Shaping a nanobody against the MGS-like domain of carbamoyl phosphate synthase

The starting design is a nanobody set against the MGS-like domain of the carbamoyl phosphate synthase large chain from Thermoplasma acidophilum.

Target sequence: KSLQRSISSVLITVRDEDKPRIVDIARILLEKGVKLYATAGTSKFLADHGIPTETLYRVRDRREPRILDMISSGSIDMVINTTEMTAGAVRDGFKIRRICIMRGIPLIMNINLARAYAEALGQVEVDYREIGDYLQVS

Starting nanobody: EVKLVESGGGLVQPGGSLRLSCAASGFTFSGSELGWYRQTPGKQRDLVADILGASGTEYGDSVKGRFTISRDNTKNTVYLQMNSLKPEDTAVYYCAAMPSDIIGTVYWGQGTQVTVSS

Folding the sequences together gives this model.
């Protein structure tokens, strides 16, 4: 299924090793009019690099607004979520990925793919499987 | 194109076992999230089991301890071992993929019927 529909809001939550790379991606998305949401750690990192985002919280943080509520209400068009492959990190991200699956919300789990998406958004109508081929994913 | 082909469903007596297989192609299998969901008429698809990476597994509450998800990255295949089957496990079982290298929503197989007759 093609992602040629308009994407106007994105939730960003990335593992620590991807945080330096997400800065340029977030800047590109902001410049293209995309509203950015992020988890607390990612939001702080982005803010430290001049990219403000609206912070969303996990259930265990006991603060609002909550990630799962925002996704359930239809407020998030796409999620960029990269996860360390430890059992704990995979488990912590599972609820977000499950709701994306059940709601049909696009999920990008590869930082290179996220970069390609941000660069392609609004420029050319393309099949996003072709973008993955372009990235030469190892 | 993403392709998921389930096999291994069928009719089994309560207490019995089945092993489902899902052969996948069209995406990079090893980095992708795979899962099994099931659906009975009139209900939403429910999580049965999910796997990301080598050991990141999650199960639906009603199948914990009885079902095991596994993957073979050399064969691009995800499996569901179903033991101690109950009539309540009767459903169409779907393989699901969230590819790591393709932007999109979840991809679904065509489903395989599992019937546990009392």
């Amino acid at each position: 299924k093609s992602l040629q529909r308009s994407i106007s809001s994105v939730l960003i939550t990335v593992r620590d090793e991807d945080k330096p790379r997400i800065v340029d991606i977030a800047r590109i998305l902001l410049e293209k009019g995309v509203k950015l949401y992020a988890t607390a750690g990612t939001s702080k990192f982005l803010a430290d690099h001049g990219i403000p985002t609206e912070t969303l919280y996990r259930v265990r943080d006991r603060r609002e607004p909550r990630i799962l509520d925002m996704i359930s209400s239809g407020s998030i068009d796409m999620v960029i979520n990269t996860t360390e492959m430890t059992a704990g990190a995979v488990r912590d991200g599972f609820k977000i990925r499950r709701i994306c699956i059940m709601r049909g919300i696009p999920l990008i789990m590869n930082i290179n793919l996220a970069r390609a998406y941000a660069e392609a958004l609004g420029q050319v109508e393309v099949d996003y499987r072709e973008i993955g081929d372009y990235l030469q994913v190892s | 194109e993403v392709k998921l082909v389930e096999s291994g469903g069928g009719l089994v007596q309560p207490g019995g076992s089945l092993r489902l297989s899902c052969a996948a192609s069209g995406f990079t299998f090893s980095g992708s999230e795979l899962g099994w969901y099931r659906q009975t008429p009139g209900k939403q698809r429910d999580l049965v089991a999910d796997i990301l990476g080598a050991s990141g597994t999650e199960y639906g509450d009603s199948v914990k301890g009885r079902f095991t998800i596994s993957r073979d990255n050399t064969k691009n295949t995800v499996y569901l071992q179903m033991n101690s089957l109950k009539p309540e496990d009767t459903a169409v079982y779907y393989c699901a993929a969230m590819p790591s290298d393709i932007i999109g929503t979840v991809y679904w197989g065509q489903g395989t019927q599992v019937t546990v007759s009392s």

Numbering runs sequentially along each chain, without an antibody scheme. The binder's CDR1, CDR2 and nearby framework lie against the target helix carrying F94, R97, R98 and I101, while CDR3 reaches the hydrophobic stretch around target I105 to I108. All interfaces here are computer models, and their effects on binding are predicted, not measured.

1. Would M98F, in CDR3, strengthen how the binder grips the target? Result: No, it weakens the predicted grip. Methionine rests against target I101 and L107, whereas the phenylalanine variant has no reliably modelled placement. A rigid ring may not fit where a flexible chain does. The starting design remains the incumbent, the best so far.

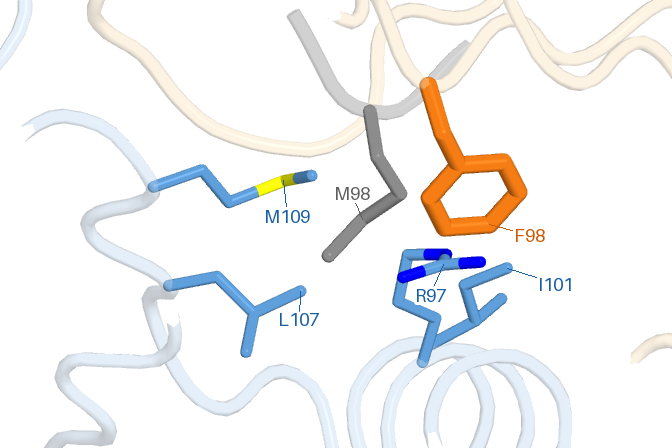
Binder M98F with target R97, I101, L107 and M109, the old side chain in gray, the new in orange and target residues in blue. Here and below, any dashes link polar atoms that lie close in one sampled model; the description keeps to bonds found in a majority of the models.

2. What does S100F, in CDR3, do to the interaction with the target? Result: It tightens the modelled interaction. Serine only grazes target N110 and L113, while phenylalanine lies against N110, probably covering surface that serine cannot. Binder Y37 also gains contact with target I101. This variant becomes the incumbent.

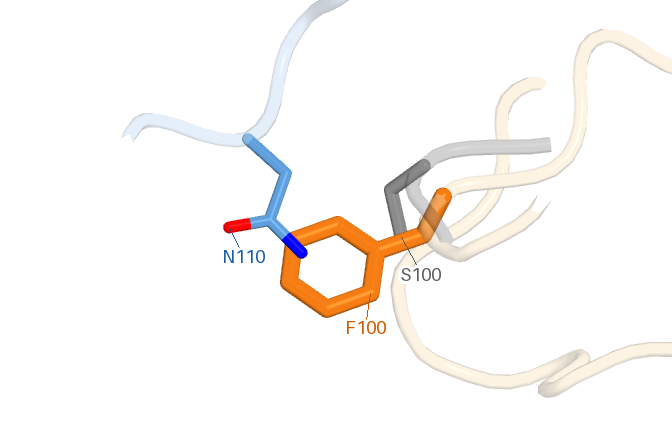
Binder S100F beside target N110.

3. Does F100N, at the same site, make the binder–target association less stable? Result: Yes, the predicted association becomes far less stable. The ring that lies on target N110 is gone, and no dependable binding arrangement emerges. A small polar amide seems a poor replacement for that broad surface, and binder F100 stays.

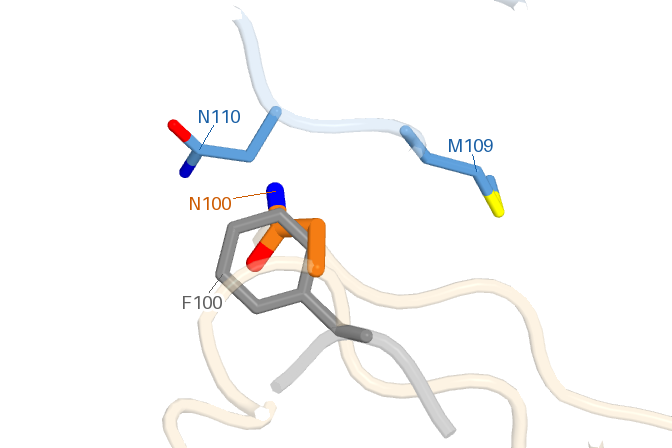
Binder F100N with target M109 and N110.

4. Would G56W and E58D in CDR2, with G104A in CDR3, strengthen the grip? Result: Yes, they strengthen predicted binding. Where glycine merely brushes target V90, tryptophan spreads over M85, T86, A87, V90 and F94. Binder D58 keeps the contact with target F94 and adds a salt bridge to R98, as does binder D50. Binder A104 makes a backbone-to-backbone hydrogen bond with target L107. Any of the substitutions could contribute, and all three enter the incumbent.

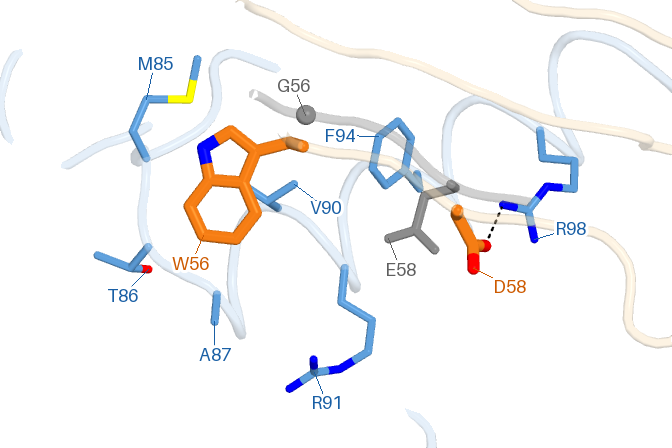
Binder G56W and E58D with target M85, T86, A87, V90, R91, F94 and R98.

5. Can you say what F100L, in CDR3, does to the interaction? Result: It loosens the computed interaction. Phenylalanine now touches target M109 and N110, but leucine keeps only M109. Together with serine and asparagine, this suggests that the site prefers a broad aromatic face. The incumbent stands.

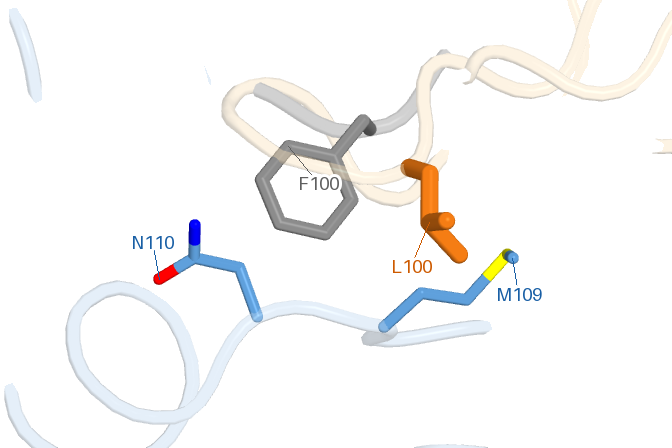
Binder F100L with target M109 and N110.

6. Does T105V, in CDR3, make the association less stable? Result: No, predicted stability is about the same. Valine keeps contact with target G104 and P106, trading I105 for Y128. The two side chains have similar shapes, so threonine's hydroxyl appears dispensable. The incumbent keeps T105.

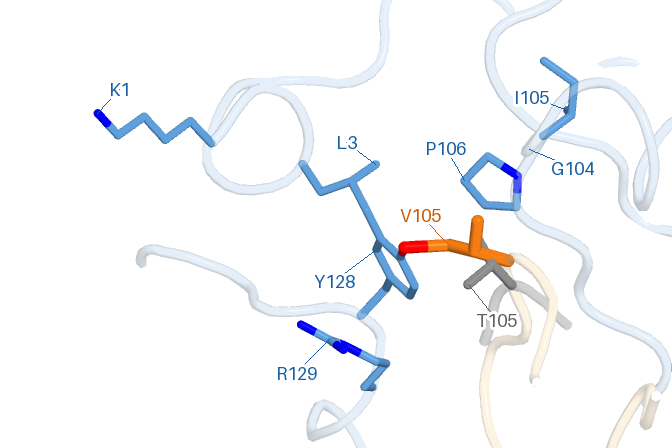
Binder T105V among target residues including G104, I105, P106 and Y128.

7. Would V106A, in CDR3, strengthen the binder's hold? Result: Yes, it is predicted to strengthen binding. Both residues touch target I101, but with alanine present, binder M98 gains contact with target L107 and M109. The smaller side chain may let the loop settle closer. The substitution is carried forward.

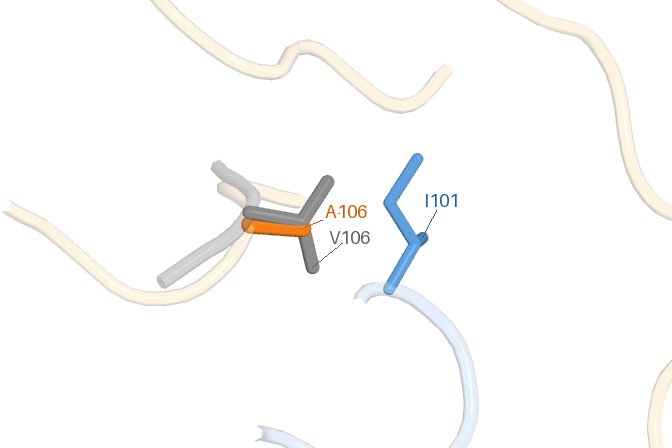
Binder V106A beside target I101.

8. What do E33S in CDR1 and D50Y and L52E in CDR2 do to the interaction? Result: They greatly loosen the modelled interaction. Binder positions 33 and 50 lose their salt bridges to target R97 and R98, and both leave target F94. Binder E52 pairs with target R91 and R97 but gives up M85, and the nanobody shifts. The new ion pairs apparently cannot replace the old arrangement, though no single substitution can be blamed. None is kept.

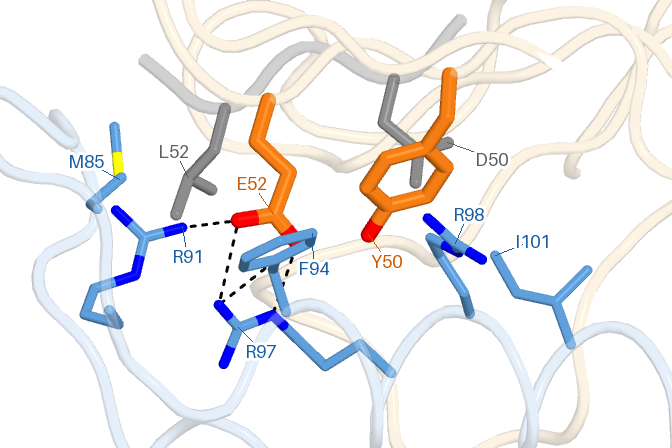
Binder L52E and D50Y with target M85, R91, F94, R97, R98 and I101.

9. Does I103M, in CDR3, destabilize the association? Result: No, computed stability is about the same. Isoleucine meets target I108, L113, I131 and L135, while methionine keeps I108 and otherwise meets M78, Y117 and Y128. This hydrophobic region seems broad enough for either shape. The incumbent keeps I103.

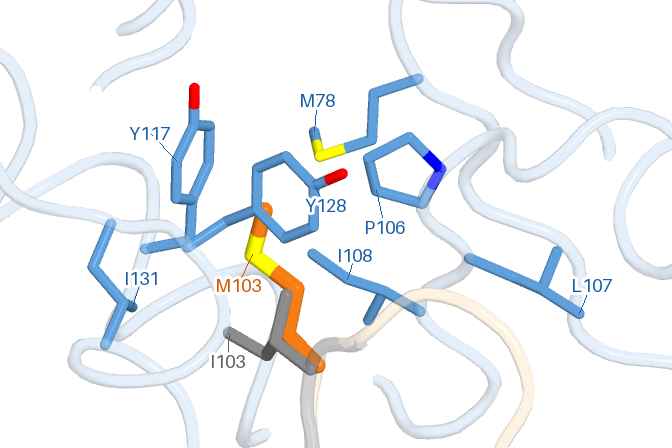
Binder I103M among target residues including M78, I108, Y117 and Y128.

10. Would W56P, in CDR2, strengthen the grip? Result: No, it weakens the predicted grip. Tryptophan covers target M85, T86, A87, V90 and F94, whereas proline makes no lasting contact. The binder moves, and its D50 loses target F94 and R98. Lost surface and proline's constrained backbone are both plausible causes. Binder W56 stays.

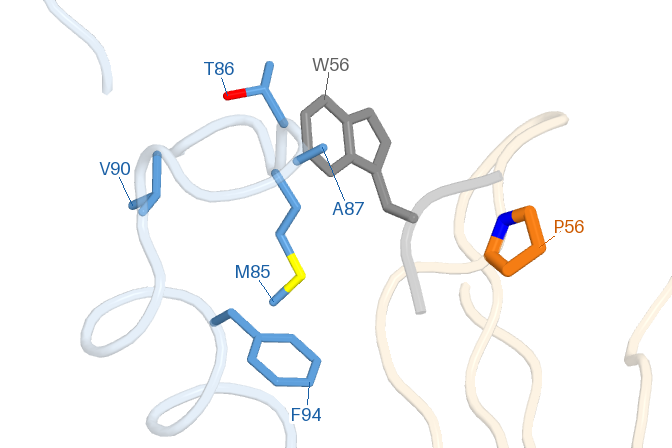
Binder W56P with target M85, T86, A87, V90 and F94.

11. What do E33I, W56K and I103V, one in each CDR, do to the interaction? Result: Nothing notable; the predicted interaction holds. Isoleucine gives up the salt bridge to target R97 but lies against R97, I101 and M109. Lysine replaces tryptophan's packing with hydrogen bonds to the backbone of target E84, T86 and G88, and valine retains target I108 and L113. The binder repositions, its D50 switching from target R98 to R97. Gains and losses may cancel, and the incumbent is unchanged.

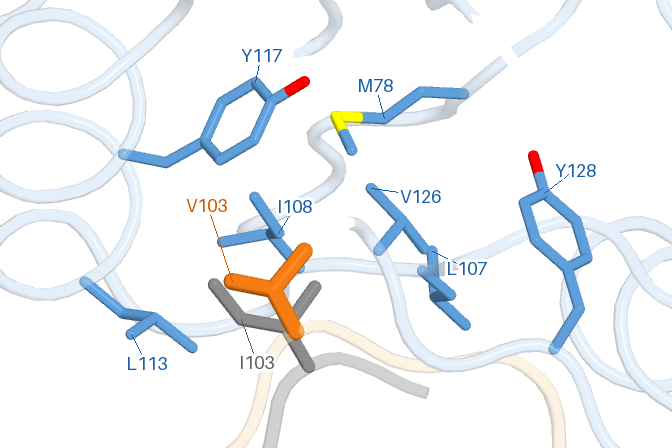
Binder I103V among target residues including I108, L113, Y117 and V126.

12. Do D101E, A104P and Y107H, all in CDR3, make the association less stable? Result: Yes, the modelled association becomes much less stable. Binder positions 101 and 107 have little or no target contact before or after. Proline touches target I101 and L107, but alanine's backbone hydrogen bond to L107 disappears and the binder shifts. Lacking an amide hydrogen, proline is a reasonable suspect, although it is not tested alone. The incumbent stands.

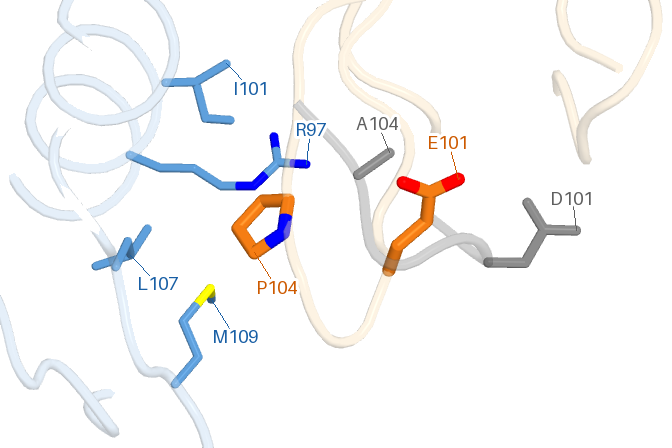
Binder A104P and D101E with target R97, I101, L107 and M109, the old binder laid onto the new pose.

13. Would D50N in CDR2, with M98D and Y107G in CDR3, strengthen the grip? Result: No, the predicted grip is far weaker. In the incumbent, D50 pairs with target R98, and binder M98 sits among target I101, L107 and M109. Removing the first charge and placing another in hydrophobic surroundings could both be costly, but the variant cannot be placed reliably, so no contacts confirm this. It is set aside.

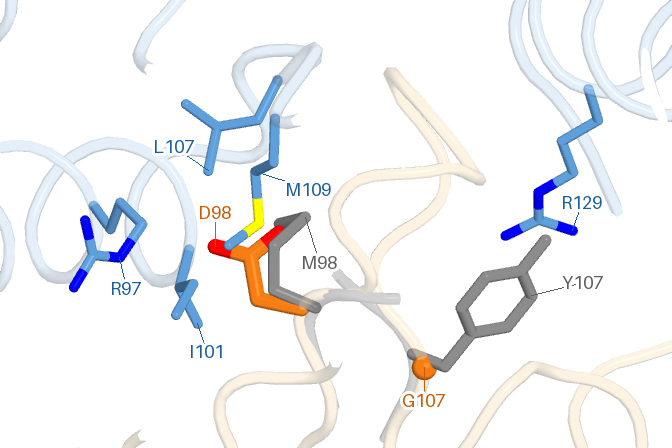
Binder M98D and Y107G laid onto the incumbent's pose, with target R97, I101, L107, M109 and R129.

14. Can you say what A96V, at the base of CDR3, does to the interaction? Result: It tightens the computed interaction. Alanine hardly reaches target I101, while valine presses against it, plausibly filling a gap. Binder D58 also gains a salt bridge to target R91, though binder M98 loses target M109. This variant becomes the incumbent.

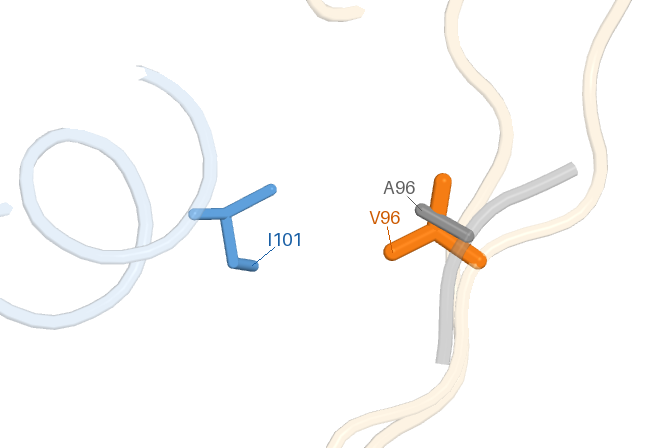
Binder A96V beside target I101.

15. Does L52H, in CDR2, make the association less stable? Result: No, predicted stability is about the same. Histidine preserves leucine's contacts with target M85 and F94 and adds a hydrogen bond to R97. The cost of partly burying a polar ring may offset that bond. The incumbent keeps L52.

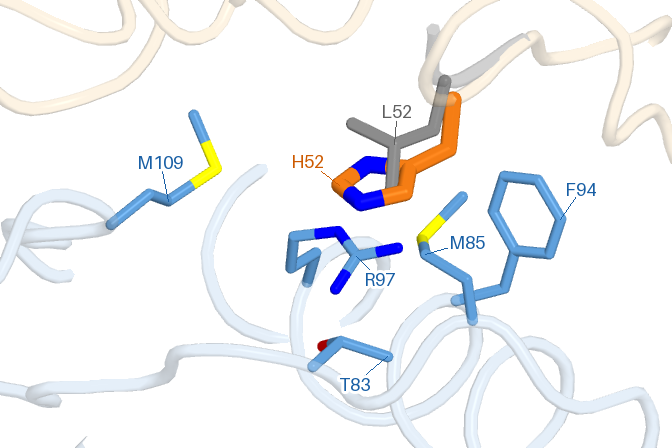
Binder L52H with target T83, M85, F94, R97 and M109.

The best design overall is variant 14, which carries G56W, E58D, A96V, S100F, G104A and V106A. It has a confidently modelled interface and is predicted to bind far better than the start.

Final nanobody: EVKLVESGGGLVQPGGSLRLSCAASGFTFSGSELGWYRQTPGKQRDLVADILGASWTDYGDSVKGRFTISRDNTKNTVYLQMNSLKPEDTAVYYCVAMPFDIIATAYWGQGTQVTVSS

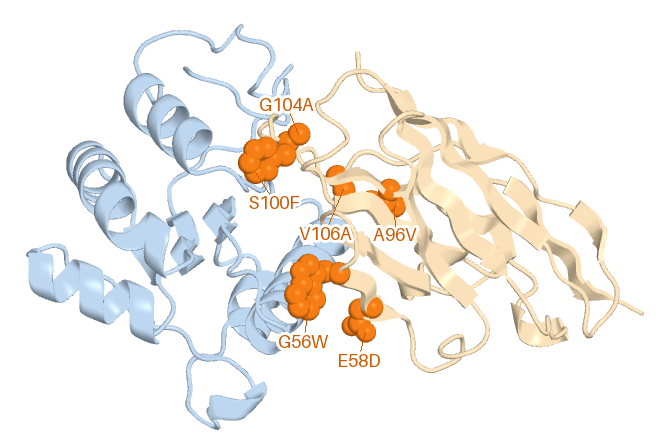
The whole final complex, target in pale blue and binder in pale orange, with side chains that differ from the start as orange spheres.

The predictions favor acidic binder residues at 33, 50 and 58, facing target R97, R98 and R91, with binder L52 and W56 covering the patch around target M85. This side has some latitude: histidine serves at 52, and I33 with K56 is tolerated alongside V103. Around target I101, they favor carefully sized nonpolar binder residues: valine at 96, flexible methionine at 98 and small alanine at 106, supported by framework Y37 and W108. The rest of CDR3 does best with an aromatic ring at 100, a hydrophobic chain at 103 and a backbone at 104 that can hydrogen-bond to target L107. They disfavor phenylalanine at binder position 98, smaller residues at 100 and proline at 56. On the evidence of combined substitutions only, they also argue against proline at 104, aspartate at 98 and removing the acids at 33 and 50 together.